Mutating a minibinder against a Monosporascus Kre9/Knh1-like protein

The target was a yeast cell wall synthesis Kre9/Knh1-like N-terminal domain-containing protein from Monosporascus.

Target sequence: MRVFTLSTALMAAASTVLASGASLPAFAITEPTEDCRVVVDKPFHIKWTTPSNGSDKVTVSLAGGKTPETLLPCGVISSNINDVGHMQWDVKAYKPLDGSAWECPEAWNDLANNIFGIKIVTEADKAEHWSAHFNITQS

Starting binder sequence: QPLTEEQKRRRRELFVDMFQSQFRHYLRQHGAEGSAAADALFEEYKAAVAQHSDREVAGDIMEEFFPRLKAIVEARRAAQ

Predicted complex (target, then binder):
Amino acid sequence: MRVFTLSTALMAAASTVLASGASLPAFAITEPTEDCRVVVDKPFHIKWTTPSNGSDKVTVSLAGGKTPETLLPCGVISSNINDVGHMQWDVKAYKPLDGSAWECPEAWNDLANNIFGIKIVTEADKAEHWSAHFNITQS
Amino acid sequence: QPLTEEQKRRRRELFVDMFQSQFRHYLRQHGAEGSAAADALFEEYKAAVAQHSDREVAGDIMEEFFPRLKAIVEARRAAQ
Repeated sequence: MRVFTLSTALMAAASTVLASGASLPAFAITEPTEDCRVVVDKPFHIKWTTPSNGSDKVTVSLAGGKTPETLLPCGVISSNINDVGHMQWDVKAYKPLDGSAWECPEAWNDLANNIFGIKIVTEADKAEHWSAHFNITQS
Repeated sequence: QPLTEEQKRRRRELFVDMFQSQFRHYLRQHGAEGSAAADALFEEYKAAVAQHSDREVAGDIMEEFFPRLKAIVEARRAAQ
């Protein structure tokens, strides 16, 4: 009966759906790292691992402040984009959520305020994920 | 440029949300989620920041509260 061949194909299709083998990767931001060069008005590629195949949504935002533990919001870099594990960010391009013209300090030459982090929210479960902390420098 | 009252209110909300995010992240990293003491500390933070829309003041309040969060986590670990 040719139904058995379709069952074998479904097994192969199920294996294809789990094509990464043993498990899907956990969500984790892999760039920026502390060593990455993040420069004002230059493109930077934010990268992360994800179990999603692109159908889920993420929101990417910037925070900054004096210490890694006390970051305050800067704004949204991109909202409700497909979770494909990367995006290009024109550094400094973000939209403050409070409606101000500019919220986060441009601390390129101000060491007291030159600590930044990327937060990514996975929209399906509202889980929050943080990058390593980094500095933003002038070009 | 002076902030509008709506912008001030929105800032206070964003500051609360950001510290809560960092609070939860720290607790998760140290296996200390579900701490009643940490929850009480967060409520105290919310009350402290509720009057402030200035970013520098909110940052100073966060810096005051974070060592207290660390102490709660360390006390929980010492009890295990």

Every structure and binding outcome here was predicted by computation rather than measured.

The first mutant carried E63W in helix 3 of the binder, where the glutamate had rested against target T70. It was predicted to be a far poorer binder than the running best, at this point the starting design. No reliable bound arrangement emerged, perhaps because the bulky indole did not fit beside that target loop.

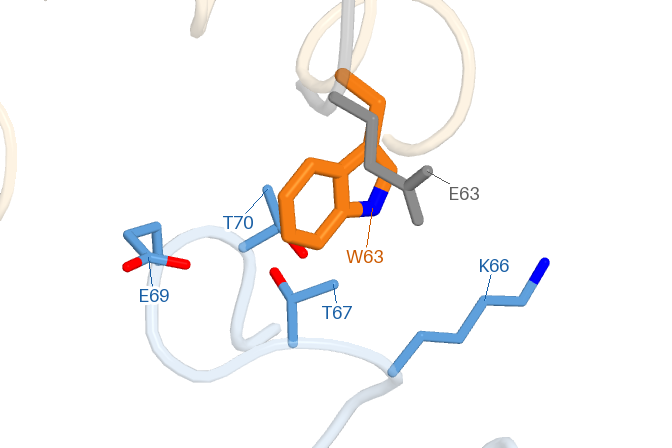
E63W is overlaid on the earlier pose near target K66, T67, E69 and T70, with the old side chain gray, the new one orange and target residues blue. In every panel, a dashed line is a polar contact in that particular model; the description keeps to bonds found in a majority of the models.

R28Y replaced a helix 1 arginine that had only grazed target E128. This variant was predicted to bind less tightly than the running best. The tyrosine found no lasting partner, and binder H25 lost its contact with target W130. The arginine may have offered a useful positive charge near E128.

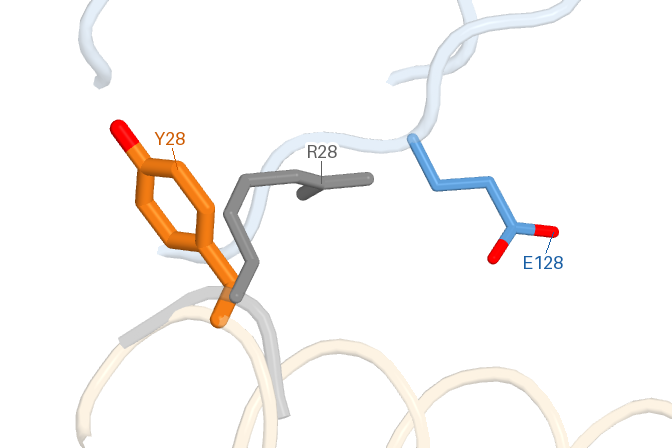
R28Y is shown with target E128.

The next mutant combined R10Y, S21H and E63Y. In helix 1, R10 had touched target D98 and hydrogen-bonded to the L97 backbone, while S21 had hydrogen-bonded to target E128 and W130. Binder E63 had touched target T70. The computed result was a large loss relative to the running best. The binder could not be placed with confidence, and no single mutation could be blamed.

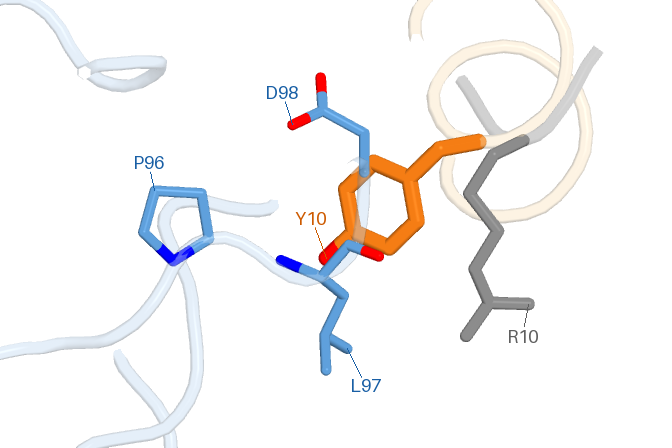
R10Y is overlaid on the earlier pose near target P96, L97 and D98.

S21Y, Q22K and M62Q came together. Binder S21 had bonded to target E128 and W130. Its neighbor Q22 had hydrogen-bonded to the backbone of target E69 and L71 and touched T70 and L71, while M62 in helix 3 had lain against target T70 and L72. The mutant was predicted to be a much poorer binder than the running best. Its position was uncertain, possibly because hydrogen bonding and nonpolar packing were disturbed at once.

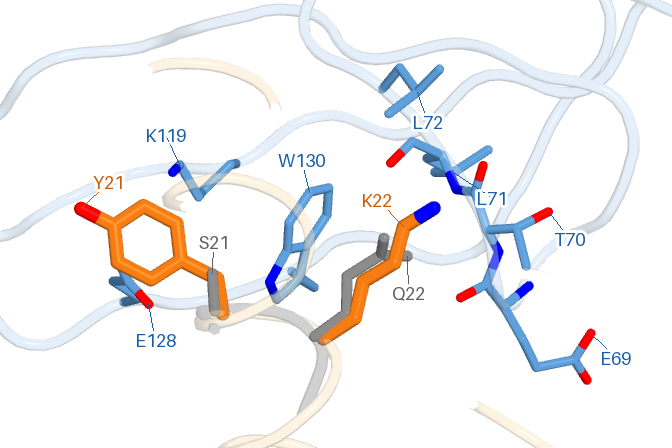
Q22K and S21Y are overlaid on the earlier pose near target E69 to L72, K119, E128 and W130.

S21D alone changed the serine that bonded to target E128 and W130. The modelled complex was far weaker than that of the running best. No dependable pose was found. Aspartate would bring a negative charge toward E128 and remove a hydroxyl donor, a plausible reason for the loss.

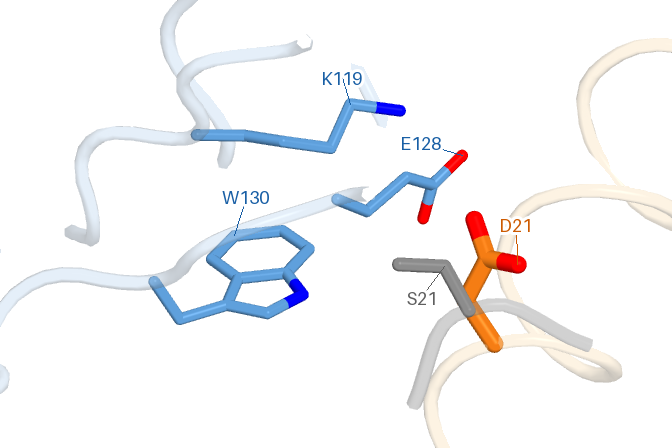
S21D is shown with target K119, E128 and W130.

R11Y replaced a helix 1 arginine that had lain against target D98 and formed a salt bridge with it. Predicted binding fell far below that of the running best. The variant had no convincing placement, perhaps because a neutral ring could not replace the charge pair.

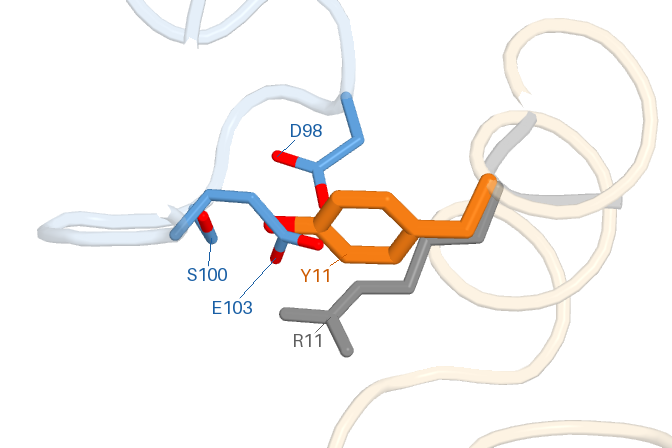
R11Y is overlaid on the earlier pose near target D98, S100 and E103.

R11H put histidine in place of the same partner of target D98. It was expected to be a far poorer binder than the running best, and again the pose was unresolved. Histidine is short and mostly neutral, so both substitutions suggested a need for arginine's charge and reach.

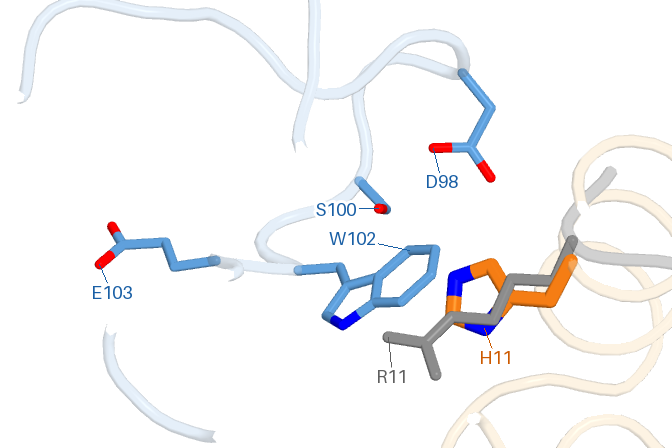
R11H is shown with target D98, S100, W102 and E103.

Q22R changed the helix 1 glutamine that lay along target E69, T70 and L71. The variant was predicted to bind far more tightly than the running best, and the mutation was carried forward. R22 hydrogen-bonded to the backbone of target P68 and rested against L71 and W130, while binder K70 gained contact with target E69. Arginine's length probably let it span the loop and the tryptophan, whose aromatic ring suits a cationic neighbor. The earlier lysine at this position had come with two other mutations, so it offered no clean comparison.

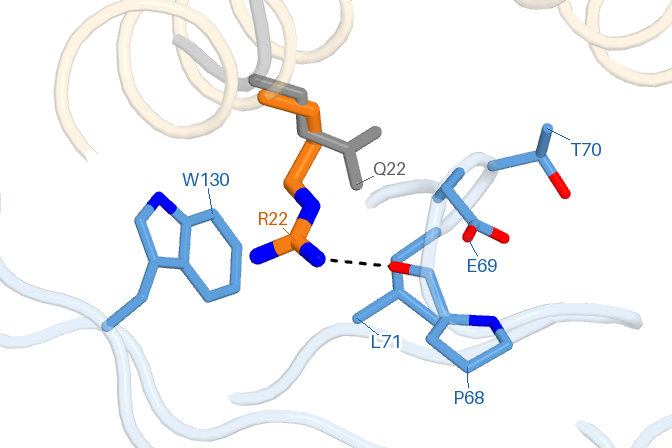
Q22R is shown with target P68 to L71 and W130.

F15L, R55L and K70R were made together. F15 in helix 1 had touched target P73. In helix 3, R55 had hydrogen-bonded to the backbone of target G64, L72 and P73, and K70 had formed a salt bridge with target E69. The prediction was a large loss relative to the running best. The binder shifted, its L15 meeting target T70 and L72 and its L14 leaving target L97. Neither L55 nor R70 held a steady contact. Leucine's side chain cannot donate hydrogen bonds, so losing R55 may have contributed.

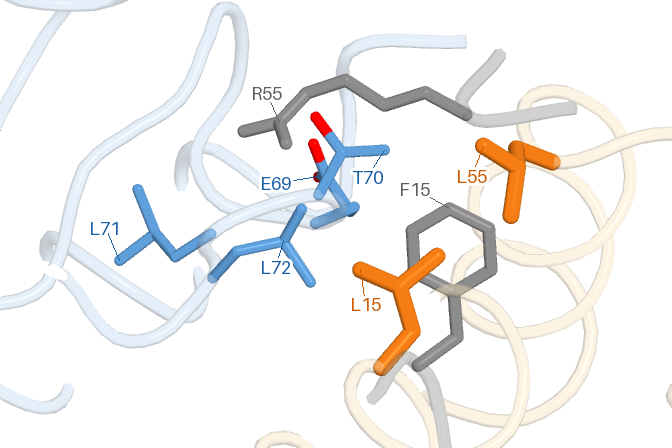
R55L and F15L are shown near target E69 to L72, with the old binder overlaid on the new pose.

Another mutant joined Q1M, F15Y and P67A. Binder F15 had touched target P73, whereas Q1 in the terminal loop and P67 in helix 3 had no regular partners. It was predicted to be a better binder than the running best, and all three mutations were kept. Y15 lay against target L72 and P73 and hydrogen-bonded to E103, while binder M1 and A67 stayed uninvolved. Adding a hydroxyl while keeping the ring was a plausible benefit, though no mutant isolated it.

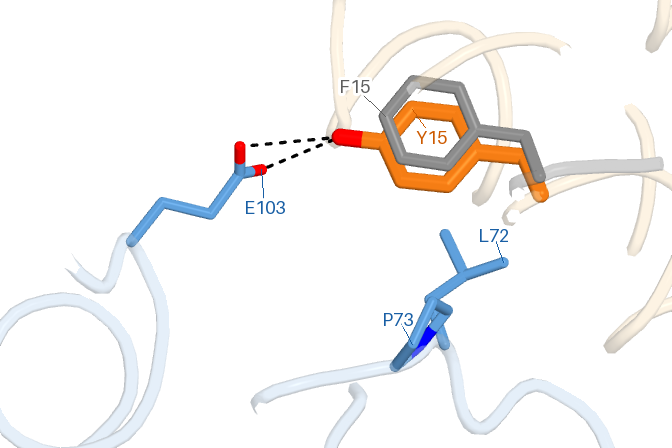
F15Y is shown with target L72, P73 and E103.

A48V altered a helix 2 alanine with no stable contact to the target. The modelled complex was tighter than that of the running best, so the valine was retained. It also stayed off the interface, but binder R11 regained a salt bridge with target D98 that had lapsed. The effect was presumably indirect, as contacts at the mutated site did not explain it.

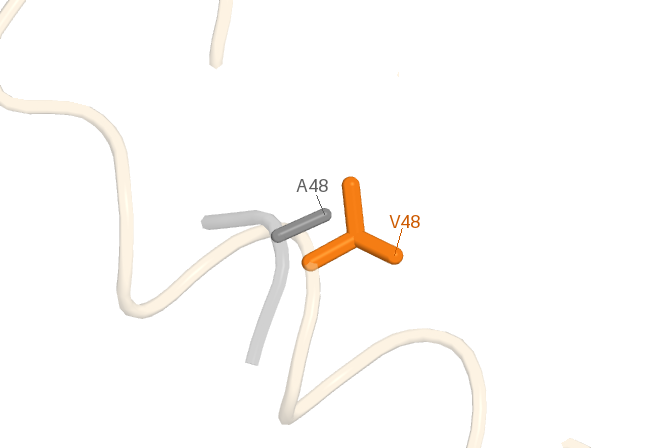
A48V is shown with no target residue near enough to draw.

Y15F, M18F and R55Y changed three binder residues around target L72 and P73. Y15 had also bonded to target E103, and M18 in helix 1 had also touched target A63 and W130. R55 by now supplemented its backbone bonds with a salt bridge to target E103 and contact with C104. The computed outcome was a steep loss against the running best. F15 and F18 kept their packing, with F18 adding target K119, and Y55 touched target L72, C104 and E106. However, the polar bonds from positions 15 and 55 vanished, as did the bridge from R11 to target D98. Aromatic packing apparently could not make up for them.

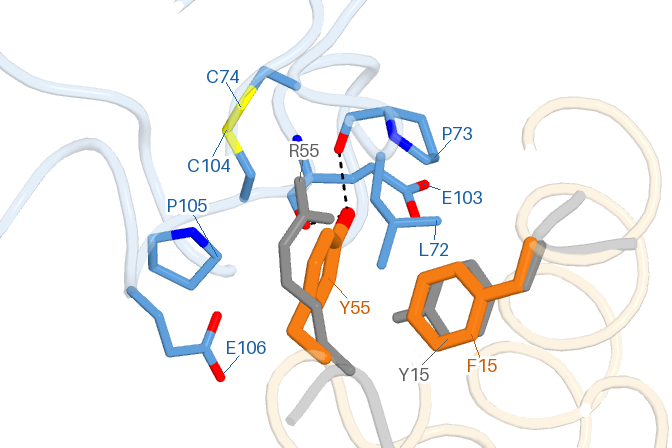
R55Y and Y15F are shown with target L72 to C74 and E103 to E106.

L14I, A58I and M62T followed. L14 in helix 1 had touched target L97, while in helix 3 A58 had brushed target L72 and M62 had covered target T70 and L72. This was predicted to be a far poorer binder than the running best, with no trustworthy pose. All three new side chains branch close to the backbone, which may have strained the helices or their packing.

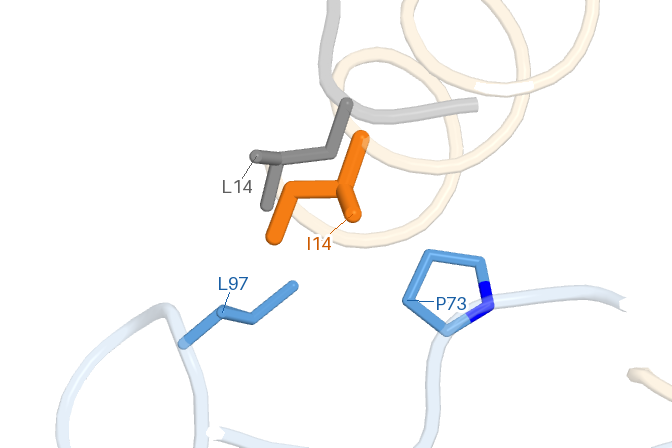
L14I is shown with target P73 and L97.

L14K, S21D and R24Y all lay in helix 1. L14 had touched target L97, S21 had bonded to target E128 and W130, and R24 had lacked a consistent partner. The variant was expected to bind much less tightly than the running best. K14 only skimmed target P73 and S100, D21 sat near the like charge of target E128, and Y24 remained unengaged. Binder R11, R22 and H25 lost their links to target D98, L71 and W130, respectively. Charge repulsion probably contributed, consistent with S21D alone.

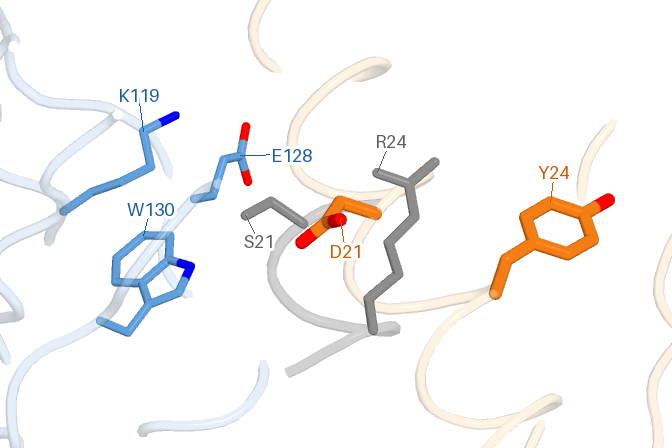
S21D and R24Y are shown with target K119, E128 and W130.

L14F enlarged the binder leucine beside target L97. The predicted result was approximate parity with the running best, and leucine was kept. F14 touched target L97 and D98, suggesting that the site had room for a larger nonpolar group but gained little from it.

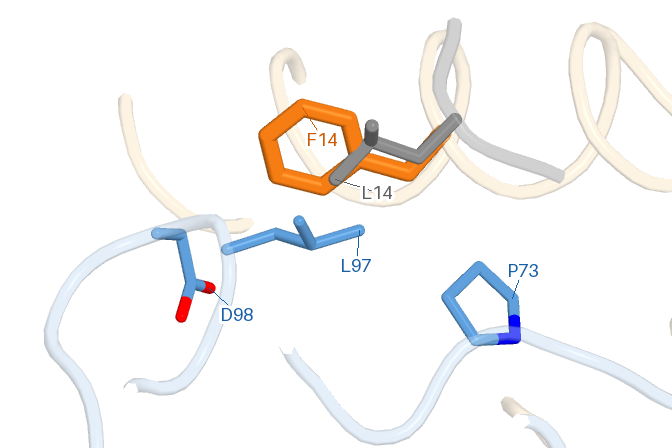
L14F is shown with target P73, L97 and D98.

R10F, R11S and R55Y replaced three binder arginines. R10 had touched target D98, R11 had formed salt bridges with target D98 and E103, and R55 had engaged target E103 and the backbone of G64, L72 and P73. The mutant was predicted to be a far poorer binder than the running best. No clear binding mode emerged, plausibly because this acidic patch had lost its positive partners.

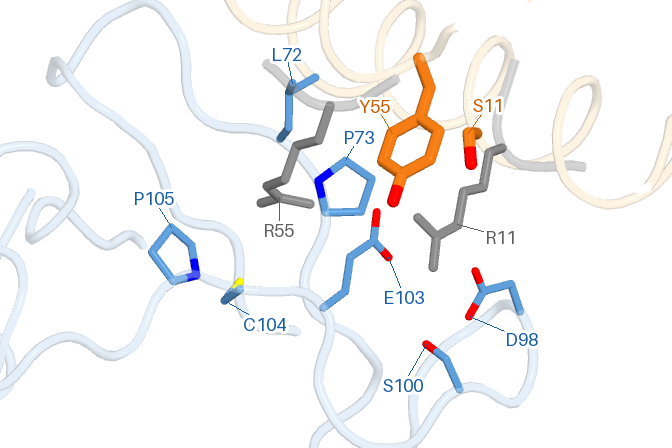
R55Y and R11S are overlaid on the earlier pose near target L72, P73, D98 and E103.

The best design overall carried Q1M, F15Y, Q22R, A48V and P67A. It had a confidently modelled interface and was predicted to bind far better than the starting design.

Final binder sequence: MPLTEEQKRRRRELYVDMFQSRFRHYLRQHGAEGSAAADALFEEYKAVVAQHSDREVAGDIMEEFFARLKAIVEARRAAQ

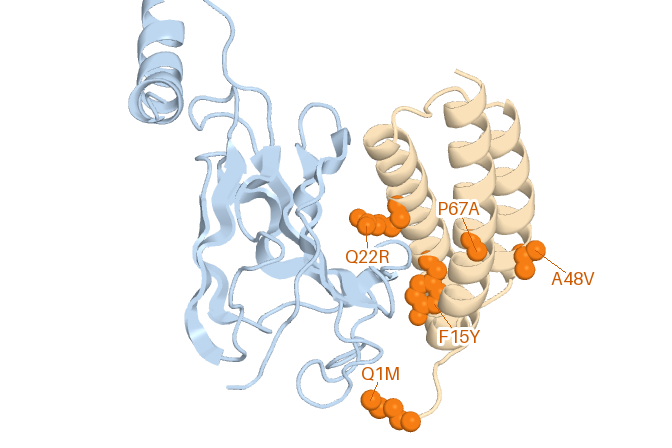
The whole final complex is shown with the target pale blue, the binder pale orange and the side chains that differ from the start as orange spheres.

For this target, the predictions favored a nonpolar center surrounded by arginines and hydrogen bonds. Binder Y15, M18 and M62 gathered around target L72, with the tyrosine also bonding to target E103, while leucine or phenylalanine at binder position 14 suited target L97. Arginine at binder position 22, reaching target P68, L71 and W130, gave the largest predicted gain. The models also preferred R11 facing target D98 and E103, and a small hydroxyl-bearing serine at position 21 facing target E128 and W130. Binder R55 appeared to anchor the target backbone, although it, like M18 and M62, was only ever changed alongside other residues. Binder R28 and V48 were favored despite little or no direct contact.

The predictions argued against a negative charge at binder position 21, tryptophan at 63, and trading the interface arginines for neutral side chains, even aromatic ones that offered more surface for packing.